# Side-chain changes in a minibinder against a BlaI/MecI/CopY family regulator

The target was a BlaI/MecI/CopY family transcriptional regulator from a Planctomycetota bacterium.

Target sequence: MHSKIDKSPTAAECSILDAIWQLESATVRQVFDHLSSQRKIGYTTVLKFMQIMISKELLVRDTSVRPQVYRVAKPREETQQGMLKSLIRQVFRNSPGELVLQALSLQQSTPQQISEIRKRLDQMESNSER

Starting binder sequence: DELELAYVRAFREVYLLYERLENEPGSSGAEELDAELDDAVDKLQDAQDAMSKESVLAVFDKYFDV

Predicted starting complex, target first:
Amino acid sequence: MHSKIDKSPTAAECSILDAIWQLESATVRQVFDHLSSQRKIGYTTVLKFMQIMISKELLVRDTSVRPQVYRVAKPREETQQGMLKSLIRQVFRNSPGELVLQALSLQQSTPQQISEIRKRLDQMESNSER
Amino acid sequence: DELELAYVRAFREVYLLYERLENEPGSSGAEELDAELDDAVDKLQDAQDAMSKESVLAVFDKYFDV
Repeated sequence: MHSKIDKSPTAAECSILDAIWQLESATVRQVFDHLSSQRKIGYTTVLKFMQIMISKELLVRDTSVRPQVYRVAKPREETQQGMLKSLIRQVFRNSPGELVLQALSLQQSTPQQISEIRKRLDQMESNSER
Repeated sequence: DELELAYVRAFREVYLLYERLENEPGSSGAEELDAELDDAVDKLQDAQDAMSKESVLAVFDKYFDV
């Protein structure tokens, strides 16, 4: 069994993942341009984090093109689930329900989002019916 | 050691190119500087591939203050 290094992204690394999810593939420059349009962040900080994220297996590089581009290592949903799992474990005392309640209280959801949430809750009750 | 120094040198080149770009945003030379920056980042990334994950992280702790 492999040693389980915590590969969950930090807050800064989440911003980089979000940028690449929107861009699909990106050079360091493109990630920086995307993020700097939204908040203060340094170029060398973005570069550092992207190199670290390669080591954490959050990103992969395509070295067959120049400039080299980064892509996410896993599907967005898989990475999101890993981030939630780590956050639930670290901050929400292994209570996914507490995380959900906090998330809903942070910002209004659209009626479409609420309907989707209800469907997911119904599915969960059906699967764990007992 | 030699791989660490090469990485540090490559990272420093990236930093210096970015610093020049930051001082002259929107100038006509900025596009050439952006291309040089992209190339410098590619070279840095190549240098990283020659290093272990621990060595890369150690370089940031040892030679850089972020």

All structures and outcomes were predicted by computation, and none was measured experimentally.

## Asp49Tyr

The Asp49Tyr change was predicted to destabilize the complex. In the binder's second helix, Asp49 had formed a salt bridge with target Arg61, a charge pairing that a neutral tyrosine cannot supply. That may explain the loss, although the variant could not be placed reliably on the target. The starting design remained the current lead.

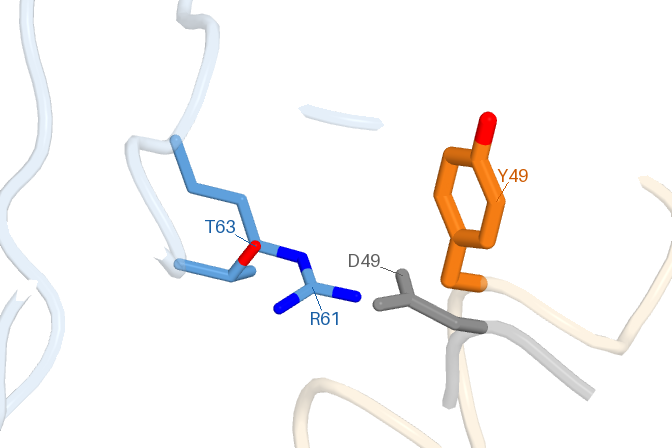
Asp49Tyr with target Arg61 and Thr63, showing the old side chain in gray, the new one in orange and target residues in blue. Only one of the repeated predictions is pictured each time, with dashes for its possible hydrogen bonds; the text follows the consensus of the predictions, so the two can differ.

## Gln45Leu + Leu57Val

Predicted affinity fell with Gln45Leu + Leu57Val. Gln45, in the binder's second helix, had rested against target Arg61, Gln68 and Tyr70, hydrogen bonding to the last, while Leu57 in the third helix met target Ile52. Leucine cannot make that bond and valine has a shorter reach, but with paired changes and no dependable structure, the cause stayed open.

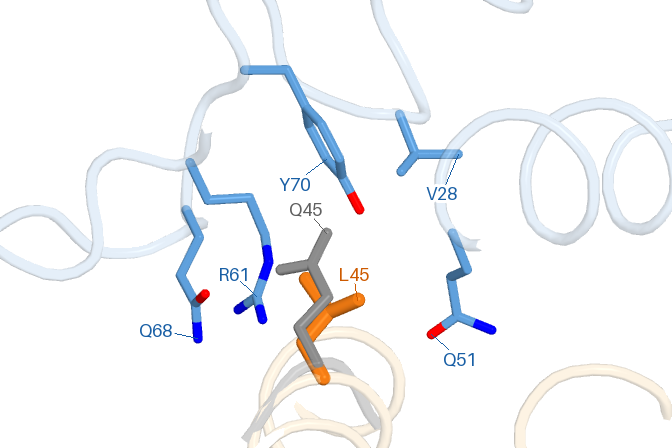
Gln45Leu among target Val28, Gln51, Arg61, Gln68 and Tyr70.

## Tyr7Gln + Leu21Tyr

The Tyr7Gln + Leu21Tyr variant was less likely to bind, by the model. Both positions lay in the binder's first helix, where Tyr7 had only grazed target Gln51 and Leu21 target Arg29. Such faint contacts did not explain the loss, and the variant's placement was uncertain.

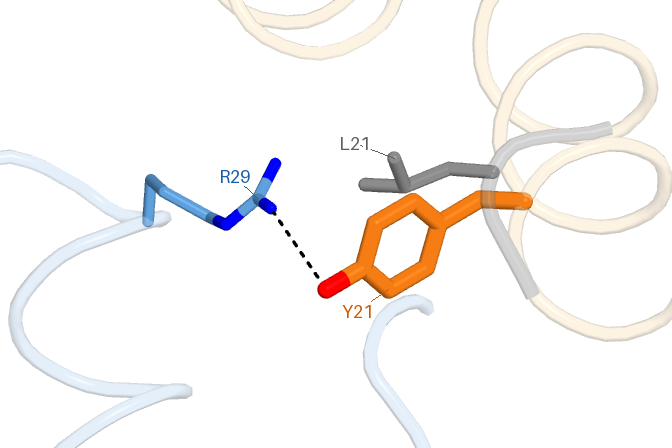
Leu21Tyr beside target Arg29.

## Lys53Gln

Lys53Gln brought a predicted loss. Lys53, in the binder's third helix, had leaned on target Ser55 and formed a salt bridge with target Glu57. Glutamine removed the charge, but no trustworthy complex emerged to show whether that or some other property of the new residue was responsible.

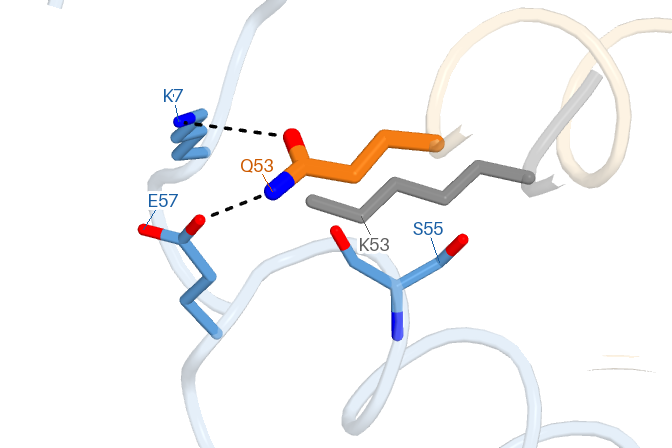
Lys53Gln with target Lys7, Ser55 and Glu57.

## Asp34Ser + Val66Ala

Together, Asp34Ser + Val66Ala lowered predicted affinity, so the starting design was again retained. Asp34 in the second helix had paired its charge with target Arg29, whereas the binder's terminal Val66 scarcely reached target Lys48. The missing salt bridge seemed the likelier cause, though neither change was isolated and the new contacts could not be assigned.

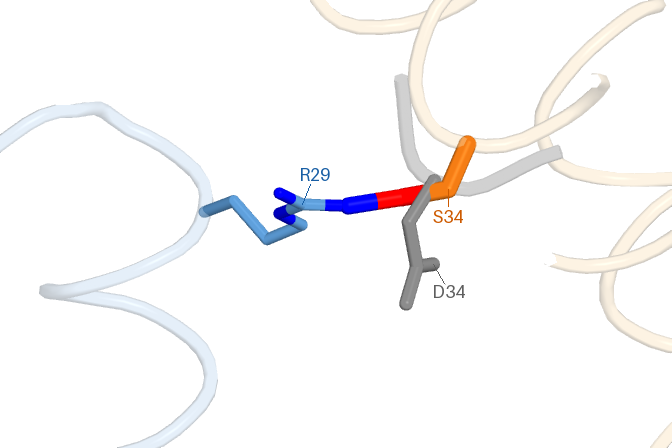
Asp34Ser next to target Arg29.

## Lys53Pro

Lys53Pro was predicted to stabilize the complex, and this variant became the current lead. Proline kept the contact with target Ser55 and gave up the salt bridge to target Glu57, which was therefore dispensable. Since glutamine had also removed the charge, the benefit probably came from proline itself. Its ring restricts the backbone in a way that often suits the beginning of a helix, where this residue sat.

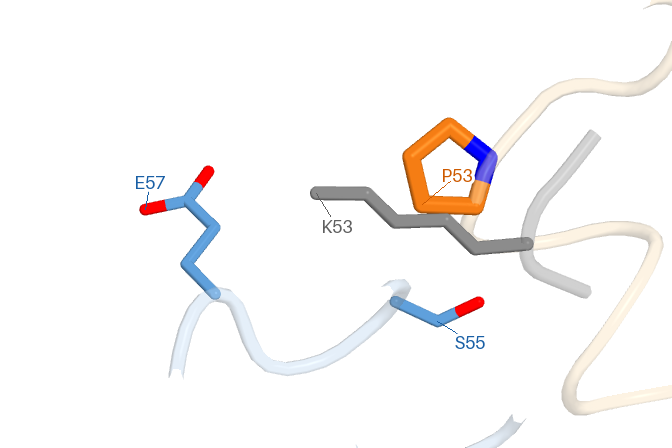
Lys53Pro with target Ser55 and Glu57.

## Phe11Leu

Made on the new lead, Phe11Leu produced a predicted loss and was dropped. From the binder's first helix, Phe11 had covered target Thr44, Leu47 and Lys48, but leucine only brushed Leu47. Binder Leu57 also lost its contact with target Ser55. The smaller side chain apparently could not span the surface that the aromatic ring had shielded, despite being hydrophobic too.

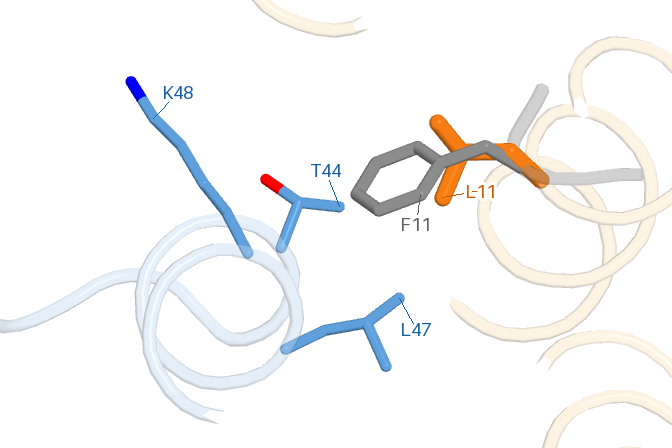
Phe11Leu facing target Thr44, Leu47 and Lys48.

## Asp38Glu

Asp38Glu left predicted affinity about the same and was not adopted. In the current lead, Asp38 of the second helix touched target Pro67 and formed a salt bridge with target Arg29. The longer glutamate kept only the Pro67 contact, suggesting that this particular bridge added little.

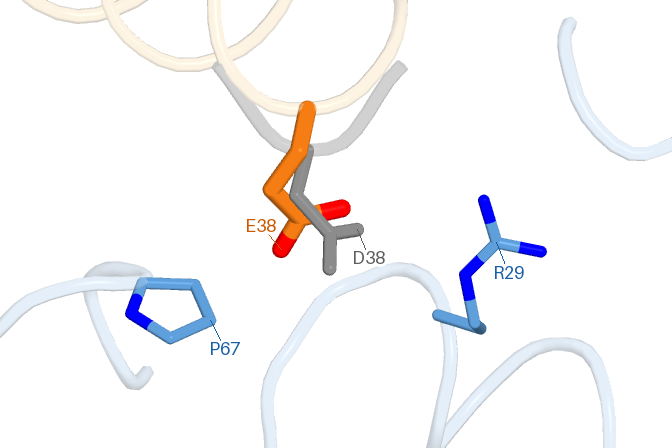
Asp38Glu with target Arg29 and Pro67.

## Val14Trp + Asp46Ser

By the model, Val14Trp + Asp46Ser was far less likely to bind. Val14 in the binder's first helix had sat against target Leu47, and Asp46 in the second had hydrogen bonded to target Gln68. No convincing bound arrangement was found. Tryptophan may have been too bulky for the space valine occupied, though shortening residue 46 could also have contributed.

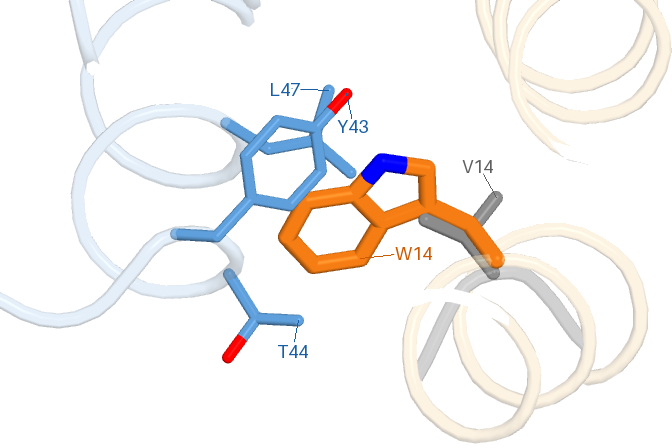
Val14Trp, with the variant laid onto the earlier design's pose, near target Tyr43, Thr44 and Leu47.

## Val14Lys + Val41Trp

Predicted affinity fell sharply with Val14Lys + Val41Trp, and the current lead stood. Binder Val14 had contacted target Leu47, while Val41 in the second helix met target Tyr43. Burying a charge and forcing a large ring into this hydrophobic region could each be costly. Both explanations remained inferences, as the variant had no well-defined position on the target.

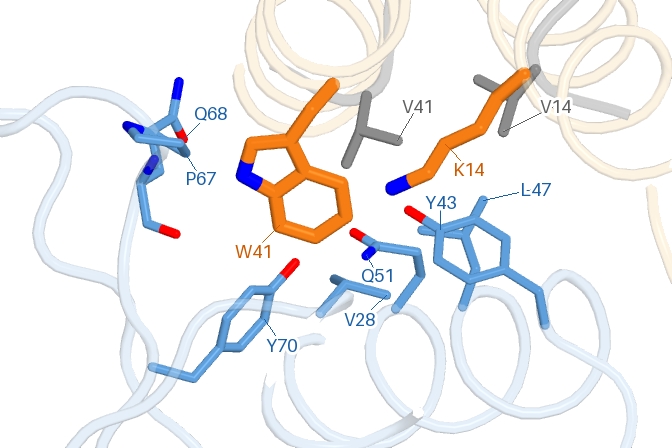
Val14Lys + Val41Trp, with the variant superimposed on the earlier design's pose, among target residues including Val28, Tyr43 and Leu47.

## Gln45Phe + Phe60Leu

Gln45Phe + Phe60Leu gave a large predicted gain, and both changes joined Pro53 in the current lead. Binder Gln45 had lain against target Arg61, Gln68 and Tyr70, with hydrogen bonds to Arg61 and Tyr70. Phenylalanine surrendered those bonds and the Gln68 contact, but stayed against Arg61 and Tyr70 and also reached target Val28, Leu47, Met50, Gln51 and Ile54.

In the binder's third helix, Leu60 preserved the packing of Phe60 against target Lys48, Gln51 and Ile52 and added a backbone hydrogen bond with Lys48. Elsewhere, binder Tyr7 gained a hydrogen bond to target Gln51, Phe11 traded target Lys48 for Gln51, Val41 reached target Val28, and Tyr15 drew away from target Thr44.

Filling a largely hydrophobic pocket with the Phe45 ring was the most plausible source of the gain. The earlier loss with leucine at 45 hinted that size or shape mattered, but each substitution had a companion change, so neither effect was isolated.

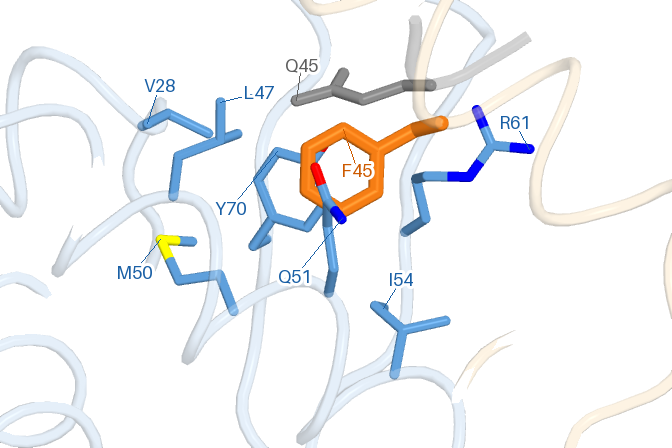
Gln45Phe amid target Val28, Leu47, Met50, Gln51, Ile54, Arg61 and Tyr70.

## Tyr15Gln + Ala35Arg

With Tyr15Gln + Ala35Arg, predicted affinity rose, and the pair was carried forward into the current lead. Binder residue 15, in the first helix, only skimmed target Thr44 before and after, and residue 35, in the second, made no lasting contact in either form. New packing appeared between binder Tyr7 and target Gln51, and between binder Gln48 and target Ile54. The effect may have been indirect, since contacts at the changed positions did not account for it.

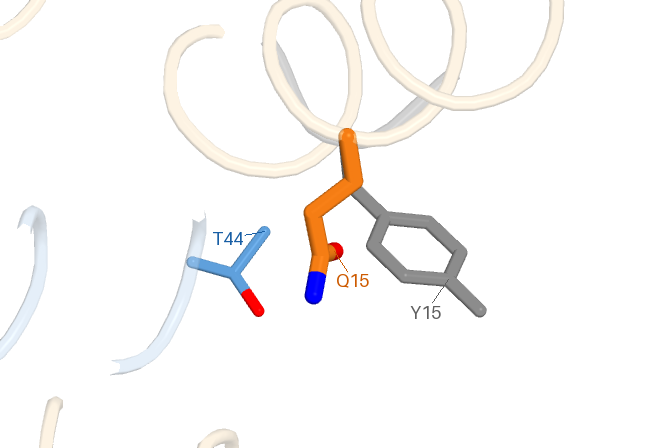
Tyr15Gln near target Thr44.

## Tyr7Phe + Asp46Glu

The Tyr7Phe + Asp46Glu variant was about as likely to bind as the current lead, by the model, and was set aside. Binder Phe7 still lay against target Gln51 but lacked the hydroxyl to hydrogen bond with it. Glu46 kept the bond to target Gln68 while losing the salt bridge that Asp46 now made with target Arg61. In possible compensation, target Gln51 gained a hydrogen bond from binder Gln48 and packing from binder Leu60, although Gln48 left target Ile54.

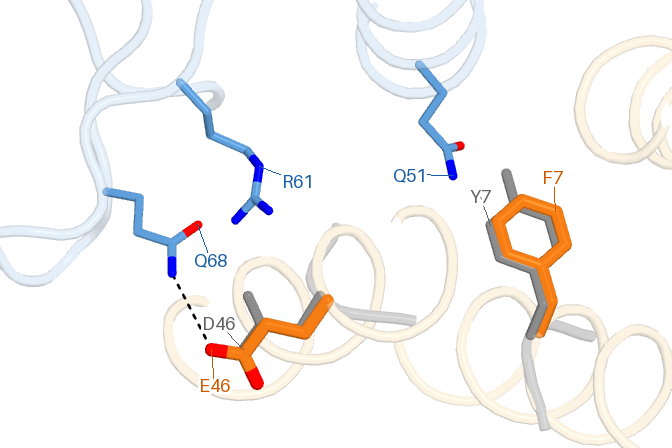
Tyr7Phe + Asp46Glu with target Gln51, Arg61 and Gln68.

## Tyr7Phe

On its own, Tyr7Phe was predicted to be neutral and was not kept. The ring again stayed on target Gln51 without the hydrogen bond, and binder Gln48 again exchanged its contact with target Ile54 for a bond to Gln51. Binder Leu60 gained packing against Gln51 and a backbone hydrogen bond with target Lys48. The tyrosine hydroxyl thus seemed expendable, perhaps because Gln51 had another partner nearby.

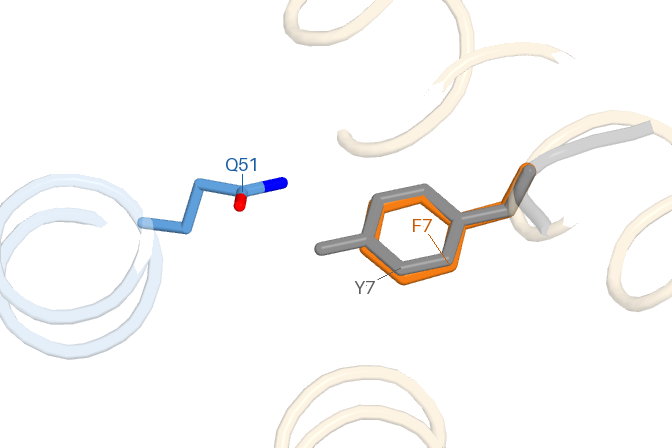
Tyr7Phe against target Gln51.

## Glu32Gln + Asp34Glu

Glu32Gln + Asp34Glu made no appreciable difference to predicted affinity, leaving the current lead in place. In the binder's second helix, residue 32 had no consistent target partner before or after, and Glu34 maintained the salt bridge to target Arg29. Taken with the earlier serine variant, this suggested that charge mattered more than length at position 34.

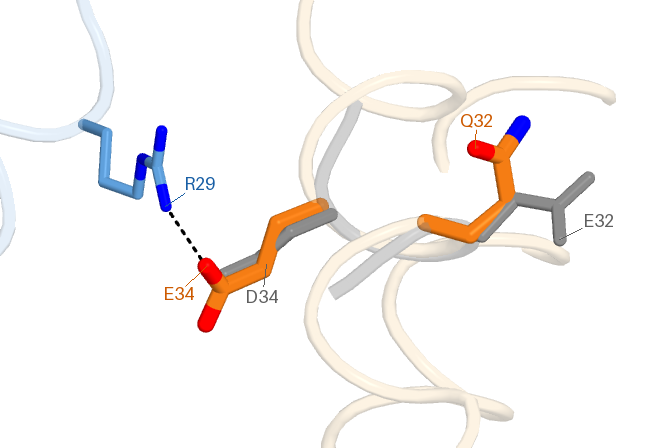
Glu32Gln + Asp34Glu with target Arg29.

## Asp38Glu + Leu57Ile

Asp38Glu + Leu57Ile yielded neither a predicted gain nor a loss and was not pursued. Binder Glu38 once more held target Pro67 without bridging to Arg29. Ile57 retained the leucine's contacts with target Ile5 and Ser55 but lost Ile52. Binder Phe11 and Gln15 meanwhile settled onto target Thr44, possibly offsetting these losses.

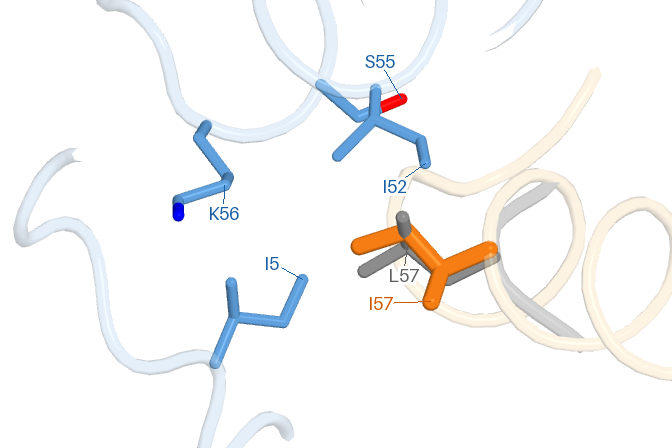
Leu57Ile among target Ile5, Ile52, Ser55 and Lys56.

## Leu37Ala + Glu54Asp

Leu37Ala + Glu54Asp was predicted to destabilize the complex severely and was discarded. Leu37 in the binder's second helix had packed against target Tyr43, and Glu54 in the third against target Ile5. Neither shorter replacement held a steady contact, and the binder shifted. Its Tyr7 and Phe11 let go of target Gln51, while its Phe11 and Gln15 moved onto target Thr44 and Val14 onto target Tyr43. Removing hydrophobic support from the Tyr43 ring was a plausible cause, but could not be separated from the change at 54.

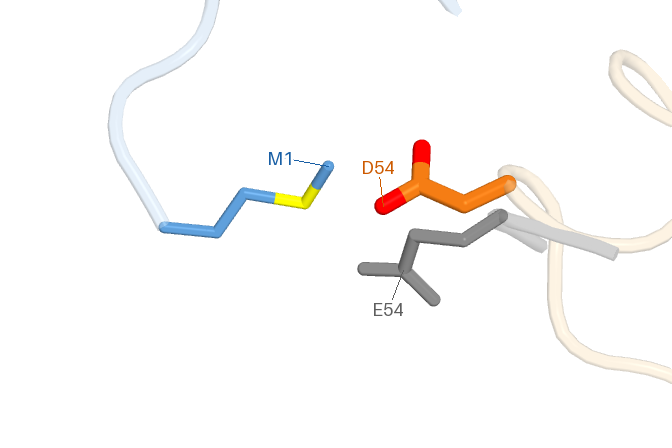
Glu54Asp and target Met1, with the old binder laid onto the new pose.

## Leu57Met + Asp65Pro

Predicted affinity held roughly level with Leu57Met + Asp65Pro, so the current lead was retained. Like isoleucine, methionine at binder position 57 touched target Ile5 and Ser55 but not Ile52, suggesting tolerance for different hydrophobic shapes. Residue 65, in the binder's terminal loop, remained at the fringe of target Lys48, and binder Gln15 gained contact with target Thr44.

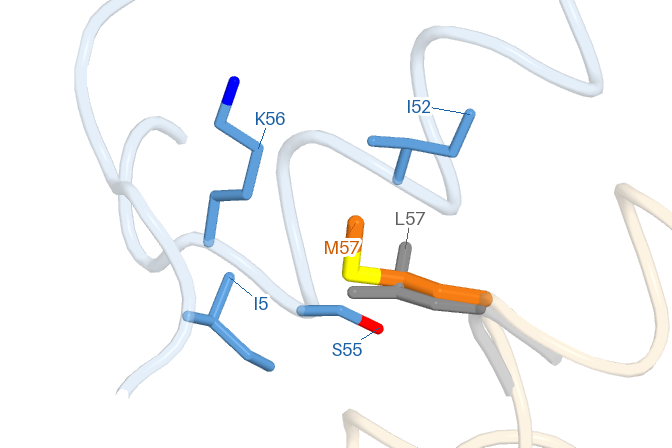
Leu57Met with target Ile5, Ile52, Ser55 and Lys56.

## Ala50Lys + Val56Thr

Ala50Lys + Val56Thr left the predicted stability of the complex essentially unchanged and was not adopted. Binder residue 50, in the second helix, had no persistent target contact in either form, and residue 56, in the third, still only brushed target Ser55. Their peripheral locations probably explained the tolerance, although binder Leu60 did lose contact with target Ile52.

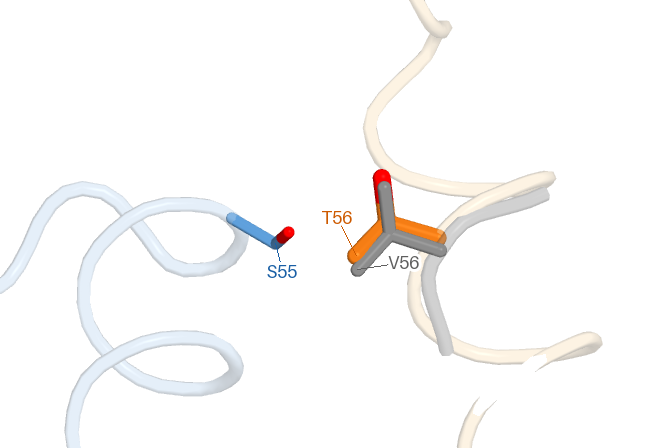
Val56Thr beside target Ser55.

## Tyr15Gln + Ala35Arg + Gln45Phe + Lys53Pro + Phe60Leu

The best design overall carried these five changes. By the model, it was far more likely to bind than the starting design, and its interface was predicted with confidence.

Final binder sequence: DELELAYVRAFREVQLLYERLENEPGSSGAEELDRELDDAVDKLFDAQDAMSPESVLAVLDKYFDV

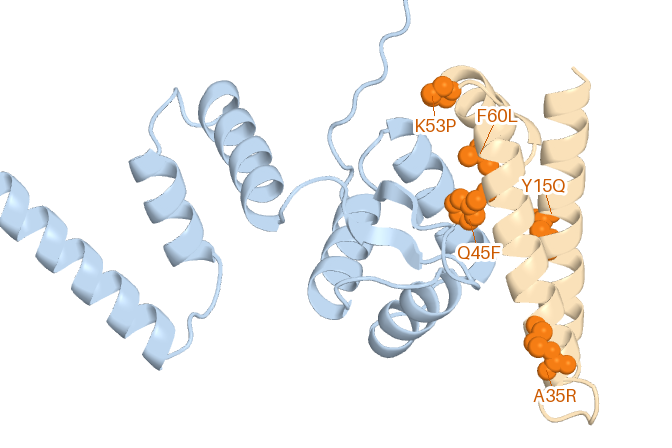
The whole final complex, with the target in pale blue, the binder in pale orange and side chains that differ from the start as orange spheres.

## What the predictions favored

The predictions favored a hydrophobic center built around target Leu47 and Gln51. Phenylalanine at binder position 45 reached into the pocket lined by target Val28, Met50, Ile54 and Tyr70, although its gain was seen only together with Leu60. Phenylalanine was preferred to leucine at binder position 11, and either tyrosine or phenylalanine served at 7. The binder's aliphatic Val14, Leu37, Val41 and Leu44, along with Tyr18, completed the cover over target Val28, Tyr43 and Leu47.

Around this center, the favored design set acidic side chains against the target's arginines: binder Asp34 and Asp38 faced Arg29, and binder Asp46 and Asp49 faced Arg61. Glutamate was tolerated at 34, 38 and 46. Binder Asp42 hydrogen bonded to target Gln68, and binder Gln48 to target Gln51 and Ser55. In the third helix, the predictions preferred proline at 53 and accepted leucine, isoleucine or methionine at 57.

The single changes to avoid, by the model, were Phe11Leu, Asp49Tyr and Lys53Gln. With less certainty about the individual residues, the paired changes also argued against removing the charge at binder position 34, shortening the side chains at 37 and 54, and replacing the compact valines at 14 and 41 with tryptophan or, at 14, lysine.